Variants of an antibody Fv against a halobacterial dehydrogenase

The target is a dehydrogenase from Halobacteria, possibly a single domain of it.

Target sequence: MTVESLAEREGWRAEDFAARVHYQGEGDRYSVEYYAPSDCILYWKVKGDGETAVPVGRETVPDPLRERVRIDLEAAGIDPAVEGRSL

Starting Fv, numbered sequentially along each chain: VH: EVQLVESGGGLVQPGGSLRLSCAASGFTFDNTGMNWVRQAPGKGLEWVGQILKVNGVATTHYAESVKGRFTISRDDSKNSLYLQMNSLKTEDTAVYYCARAKLPYKYTLAYWGQGTTVTVSS VL: DIVMTQTPLSLSVTPGQPASISCKSSQSLVDDWGDNYLNWVLQKPGQSPQRLIYEASNRASGVPDRFSGSGSGTDFTLKISRVEAEDVGVYYCMQSYSSPTFGQGTKLEIK

Predicted structure:
Amino acid sequence: MTVESLAEREGWRAEDFAARVHYQGEGDRYSVEYYAPSDCILYWKVKGDGETAVPVGRETVPDPLRERVRIDLEAAGIDPAVEGRSL
Amino acid sequence: EVQLVESGGGLVQPGGSLRLSCAASGFTFDNTGMNWVRQAPGKGLEWVGQILKVNGVATTHYAESVKGRFTISRDDSKNSLYLQMNSLKTEDTAVYYCARAKLPYKYTLAYWGQGTTVTVSS
Amino acid sequence: DIVMTQTPLSLSVTPGQPASISCKSSQSLVDDWGDNYLNWVLQKPGQSPQRLIYEASNRASGVPDRFSGSGSGTDFTLKISRVEAEDVGVYYCMQSYSSPTFGQGTKLEIK
């Protein structure tokens, strides 16, 4: 139910086993993904071409996005500190 | 340079099995979405399935037409993708391509292999 | 599944003339950033598919600027400003919003 619970929160989209939220910062785009099978969170900084992204640590993600995501994840029973590796 | 090379195609009878391989090079294989796409003779393209690995955990998705009969797997030490096809039907006759998505969440098929031909015929 | 519908299914074009291919999806392909998950793929005779356009309007590396994509939401267009002999093949639109699905293909021929 975690992916479904997360998808009920504003801005999150579920796709099978994952839930994702996108954010437009000041000049930068970020994508945050929760993957249920691995129970981990990937934080992406998205490049301007829209198809290139670099994995980043949670602390690199700016507020208010970082705090909003923390609240959403905790409300869904997910530990925000459990970061995955996309490499 | 990203390269994808399929192999293992051939002639097989209905109800038979066949295993396809895709050798990959030029990128880090562990954290990519790898896809199979097929094309029946004289027909269009049909996505078959995807394997995605995140934080060491692999998950698979399949088109409804192959679900339960086809299994996608990977061997990261060999940079190889596999398609195990069981209970084959004549409608599975096609050229099979492997294709790479650049981002897990976008399903873009940026790179394509050359294809390997599977013929299912009595 | 998201259904992709292409028109026309076949084109015969005099060299140097423009060509246009339409693609319609059964649901919106736009995300929260306004990016459209619509791709154009070309399969030349005897070759494997190759990506031409991603995110509705971005040309893939090495694709000539006579190819352009446009559209948003559910309606998309691929245009070739001046068709050349090397452009023959079958053009597919493909959604990458979810598990990929393809249009039926549009065969482009030179007359």

All structures here are computed, and every effect on binding is a prediction, not a measurement.

Design 1 combines heavy-chain L52I with light-chain W33S+Y97K, and predicted binding is far weaker than for the starting Fv, which is the initial reference. There, heavy-chain L52 rests on target F17, light-chain Y97 hydrogen-bonds to target R13, and light-chain W33 covers target H22, Y23, R29, Y30 and V46. Serine probably cannot replace that broad ring, but the variant has no reliable placement, and the changes cannot be separated.

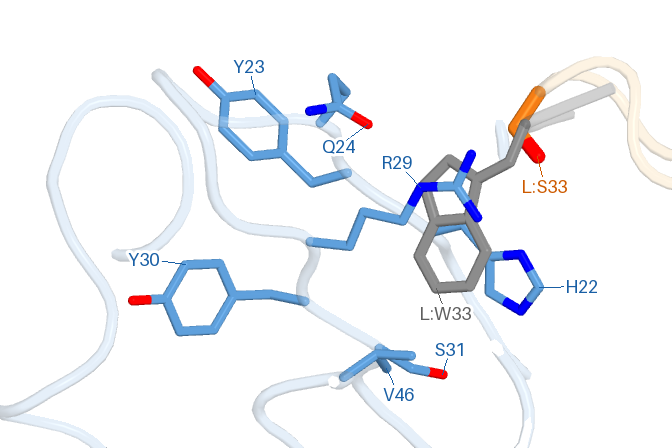
Light-chain W33S overlaid on the reference pose, with the old side chain gray, the new one orange, and target residues including H22, R29 and V46 blue. The close-ups each come from a single predicted structure, whose polar contacts are dashed; the description keeps to bonds found in a majority of the models.

Design 2, light-chain D35N, leaves predicted affinity about level. The neutral amide turns a salt bridge to target R29 into a hydrogen bond, and the pose shifts. Heavy-chain K102 and L103 leave target E51, while the backbone of heavy-chain P104 gains a hydrogen bond to target R20. These effects may cancel, and the reference is retained.

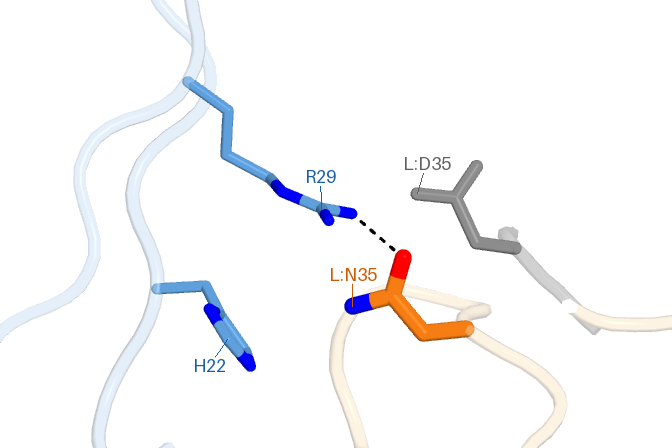
Light-chain D35N beside target H22 and R29.

Design 3, heavy-chain Y105S+K106M with light-chain W33F, gives a large predicted loss. In the reference, heavy-chain Y105 lies against target R20 and E33, and heavy-chain K106 donates a hydrogen bond to the backbone of target G50. The design removes that ring and that donor while shrinking the light-chain aromatic. Without a dependable pose, the cause remains unassigned.

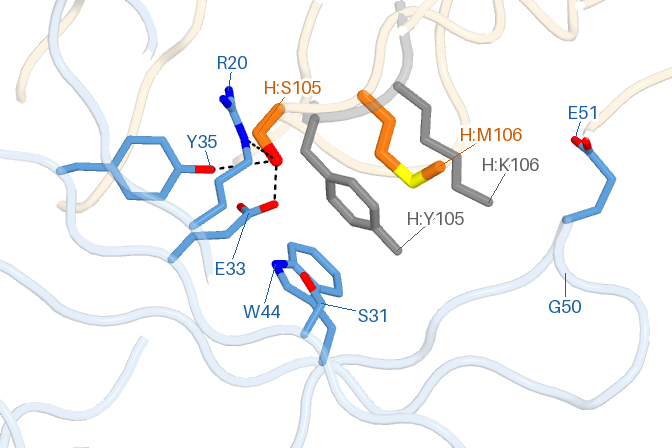
Heavy-chain Y105S+K106M near target R20, E33, G50 and E51.

In design 4, heavy-chain P104Y with light-chain W33G, the modelled interface deteriorates sharply, and no clear binding mode emerges. Tyrosine replaces a rigid CDR-H3 proline that sits on target W44, and glycine strips the side chain from the patch around target H22. Lost packing and looser loops could both contribute.

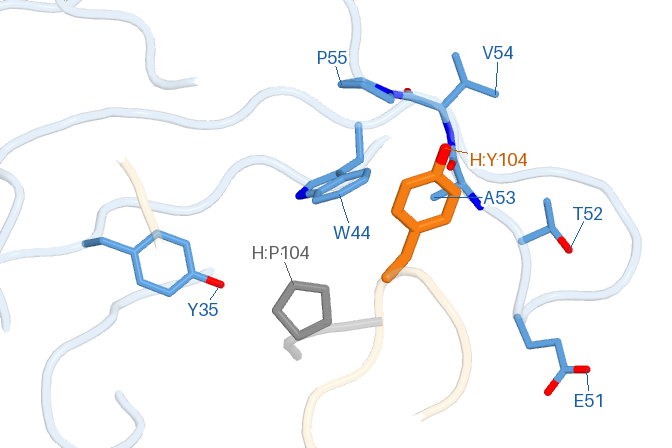
Heavy-chain P104Y overlaid on the reference pose, near target Y35, W44 and A53.

Design 5 pairs heavy-chain V57L with light-chain D31T, and predicted affinity falls steeply. The valine, in CDR-H2, meets the target helix at P37 and S38, whereas the aspartate only grazes target H22. The variant cannot be placed with confidence, and these modest contacts do not explain so large an effect.

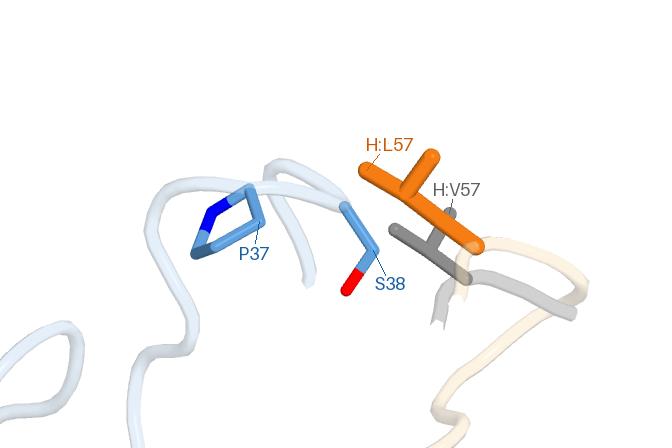
Heavy-chain V57L beside target P37 and S38.

Design 6 makes light-chain W33D alone, and predicted binding is much weaker, with the pose left uncertain. This isolates the CDR-L1 position. Although target R29 offers a positive charge nearby, a short carboxylate apparently cannot substitute for a ring spread across target H22, Y23 and their neighbours.

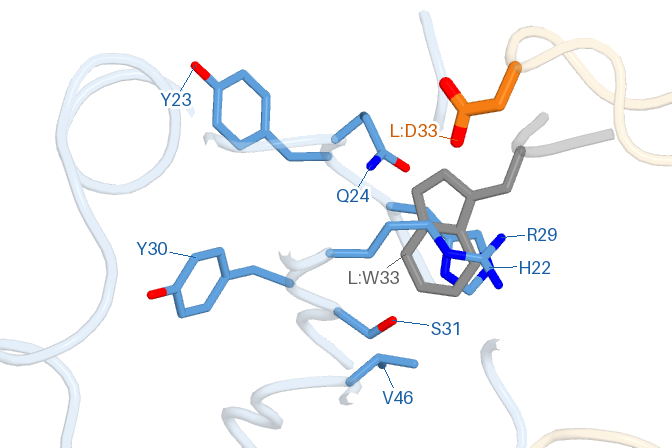
Light-chain W33D near target H22, Y23, R29, Y30 and V46.

Design 7, heavy-chain N31F+L52V+Y105G, brings a severe predicted loss. Phenylalanine cannot make the asparagine's hydrogen bond to the backbone of target S86, valine has less reach toward target F17, and glycine offers no ring to target R20 and E33. Any of these could matter, and the model yields no trustworthy new contacts.

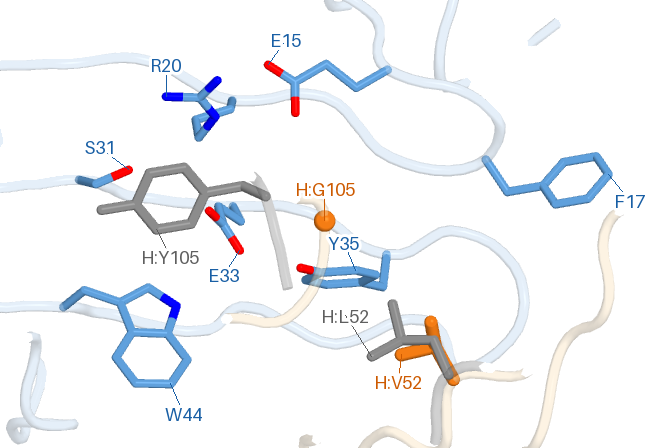
Heavy-chain L52V+Y105G near target F17, R20, E33 and Y35.

With heavy-chain V54Q and light-chain D32Y in design 8, the modelled interface deteriorates greatly. A polar amide replaces the valine lying on target Y35 and L42, and a bulky ring replaces an aspartate that just brushes target G11. Poorer hydrophobic packing or crowding is plausible, but the variant's orientation is unresolved.

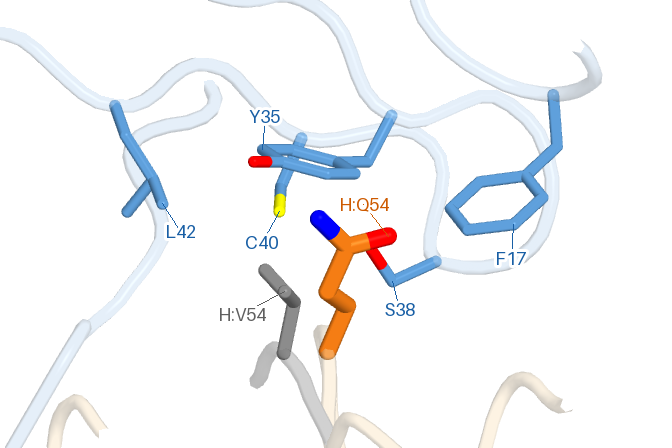
Heavy-chain V54Q overlaid on the reference pose, near target Y35, S38 and L42.

Design 9 introduces light-chain N58R, and predicted affinity rises. The CDR-L2 asparagine scarcely reaches target D49, whereas arginine lies along it and hydrogen-bonds to the backbone of target G48 and D49. A long, positive donor seems to suit this acidic loop. Elsewhere, heavy-chain Y105 trades target E33 for H22 and E51, and heavy-chain K106 bonds to the backbone of target E15. This design becomes the reference.

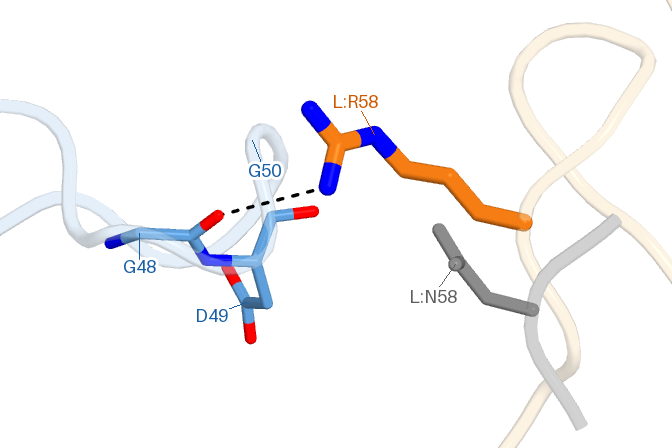
Light-chain N58R beside target G48, D49 and G50.

Design 10, heavy-chain V54M+L103V, makes predicted binding far weaker. In the reference, the valine contacts target Y35 and L42, and the leucine contacts target W44. Both replacements remain hydrophobic, which suggests that shape matters at one or both sites, though there is no credible pose to confirm it.

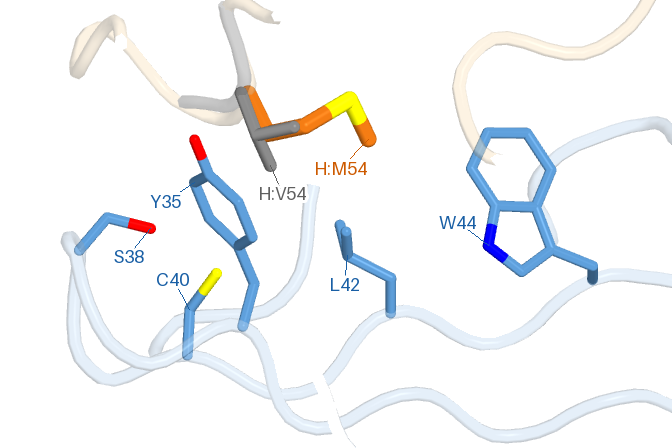
Heavy-chain V54M near target Y35, C40, L42 and W44.

Design 11, heavy-chain N31S+K106R with light-chain E55H, yields a predicted gain. Serine largely withdraws from target S86 and L87. Arginine keeps the lysine's contacts with target E15 but drops its salt bridge to target D16. Histidine settles against target G50 and removes a negative charge near target E51, possibly easing repulsion. Heavy-chain N55 also gains a backbone hydrogen bond to target R85, while light-chain W33 loses some contact. No change can be credited alone, and all three enter the reference.

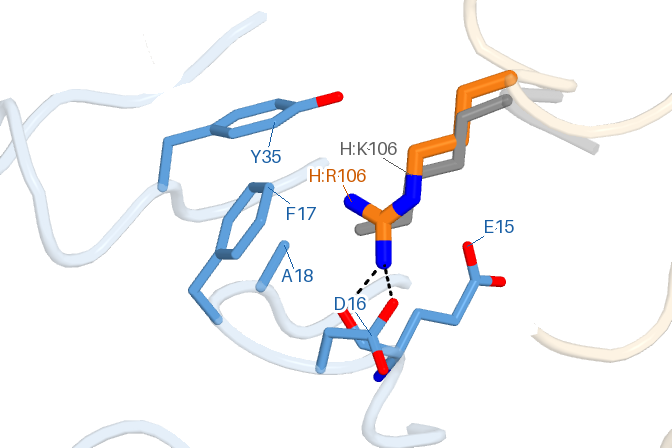
Heavy-chain K106R near target E15, D16 and F17.

Design 12, heavy-chain V54P+P104W, leaves predicted binding essentially unchanged. The new proline keeps target Y35, loses target L42 and forms a backbone hydrogen bond with target S38. Tryptophan extends the contact with target W44 and A53 to H22, S31, V46 and E51, and hydrogen-bonds to target E33. The wider footprint brings no net benefit, perhaps offset by losses that include the bond from heavy-chain N55 to target R85. Neither change is kept.

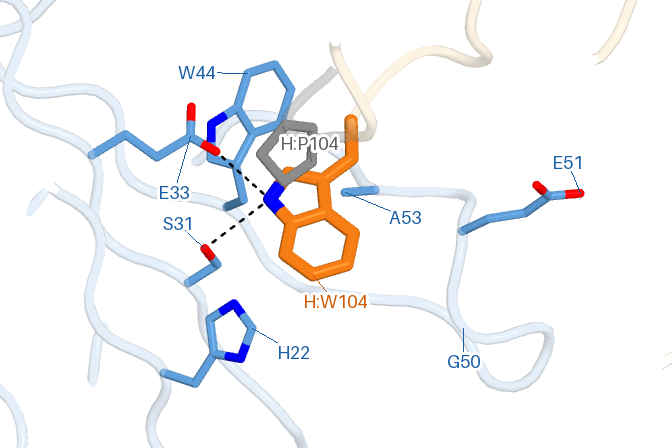
Heavy-chain P104W near target H22, E33, W44 and A53.

In design 13, heavy-chain G33A with light-chain W33F, the modelled interface improves. The tryptophan in this reference rests only on target H22, whereas phenylalanine also reaches target Y23, Q24 and R29. Neither glycine nor alanine touches the target consistently, but alanine may steady CDR-H1, where heavy-chain S31 gains a backbone hydrogen bond to target S86. Either change could be responsible, and both join the reference. Light-chain W33F also appears in design 3, so that loss probably reflects the accompanying changes or the different background.

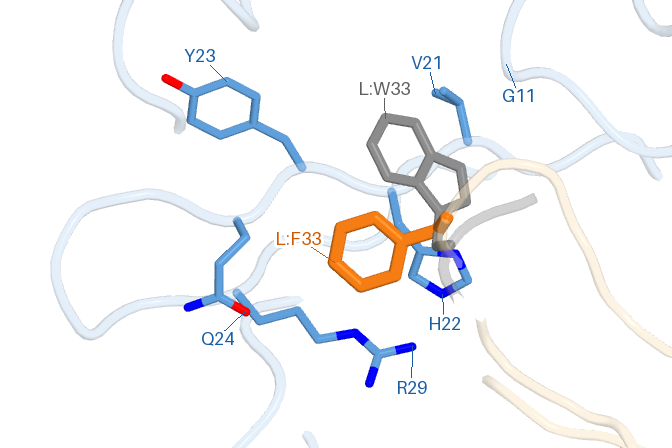
Light-chain W33F near target H22, Y23, Q24 and R29.

Design 14 combines heavy-chain K53V+P104D with light-chain F33H, and predicted affinity falls sharply. Valine gives up the lysine's contact with target L87, and histidine keeps target H22 and R29 but loses Y23 and Q24. Aspartate adds a salt bridge to target R20 and a hydrogen bond to target S31. Lost packing, or the cost of burying a charge beside target W44, may outweigh these bonds.

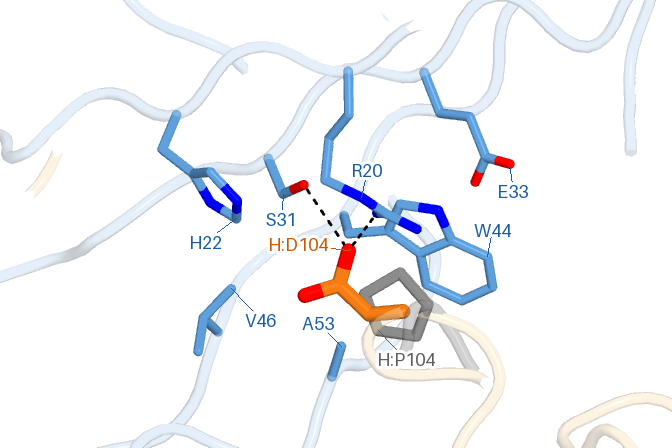
Heavy-chain P104D near target R20, S31, W44 and A53.

Design 15, heavy-chain D30T+R106L with light-chain Y54K, produces a large predicted loss. Threonine lets go of target L87. Leucine still touches target E15 but lacks the arginine's salt bridge and hydrogen bond there, as well as its contact with target F17. Lysine gains a salt bridge to target E51 while forfeiting the tyrosine's bond to the backbone of target D49. The new charge pair apparently cannot cover the combined losses.

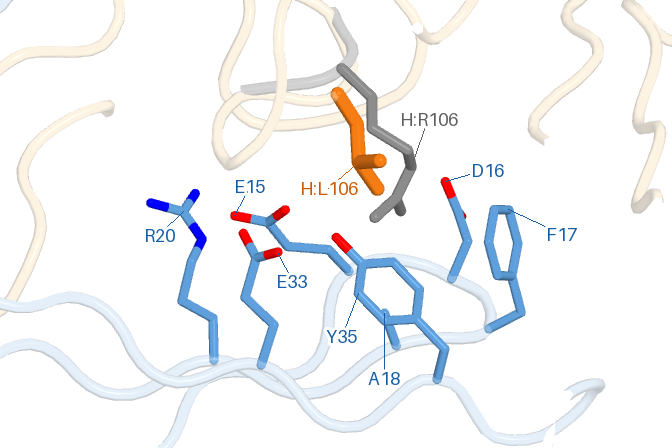
Heavy-chain R106L near target E15, D16 and F17.

Design 16 carries only heavy-chain L103W, and predicted binding is much weaker. Tryptophan keeps the leucine's contact with target W44 and adds target E33 and L42, but heavy-chain S31 loses both its contact with target W44 and its backbone bond to target S86. The larger ring may crowd CDR-H1 away from a shared surface.

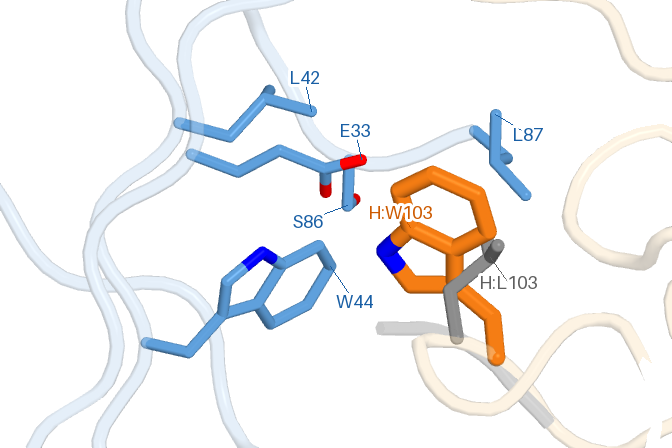
Heavy-chain L103W near target E33, L42, W44 and S86.

Design 13 is the best of the series, with far stronger predicted binding than the start and a confidently modelled interface. It carries heavy-chain N31S+G33A+K106R and light-chain W33F+E55H+N58R.

Final sequence: VH: EVQLVESGGGLVQPGGSLRLSCAASGFTFDSTAMNWVRQAPGKGLEWVGQILKVNGVATTHYAESVKGRFTISRDDSKNSLYLQMNSLKTEDTAVYYCARAKLPYRYTLAYWGQGTTVTVSS VL: DIVMTQTPLSLSVTPGQPASISCKSSQSLVDDFGDNYLNWVLQKPGQSPQRLIYHASRRASGVPDRFSGSGSGTDFTLKISRVEAEDVGVYYCMQSYSSPTFGQGTKLEIK

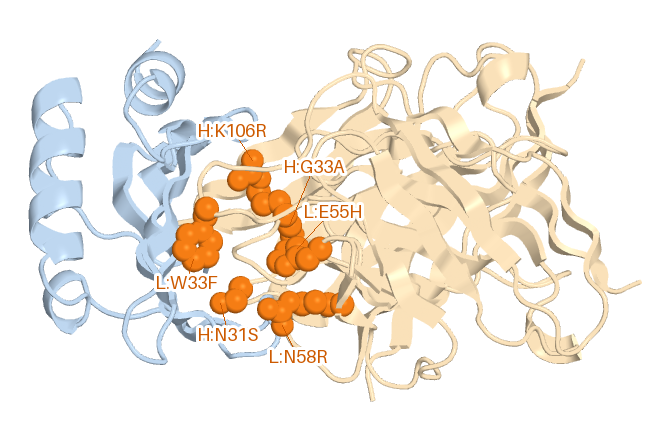
The final complex, with the target pale blue, the Fv pale orange and the side chains that differ from the start as orange spheres.

Against this target, the predictions favor closely fitted nonpolar contacts surrounded by hydrogen bonds to exposed backbone. Light-chain position 33 is best served by a hydrophobic aromatic ring over target H22, Y23 and R29. Heavy-chain L103 and P104 cover target W44, heavy-chain Y105 lies on target R20 and H22, and a compact heavy-chain V54 fits target Y35 and L42. Among these heavy-chain positions, only 103 is tested alone.

Around that core, the models favor long, positive donors beside acidic stretches: light-chain R58 at target G48 and D49 and, on less direct evidence, heavy-chain R106 at target E15. Light-chain R51 and Y54 engage target E51, while heavy-chain S31, N55 and G56 bond through their backbones to the target's tail, R85 to L87. The predictions argue against aspartate at light-chain 33, tryptophan at heavy-chain 103, and combinations that strip away interface rings. They also discourage pursuing extra contacts or salt bridges at the expense of those already in place.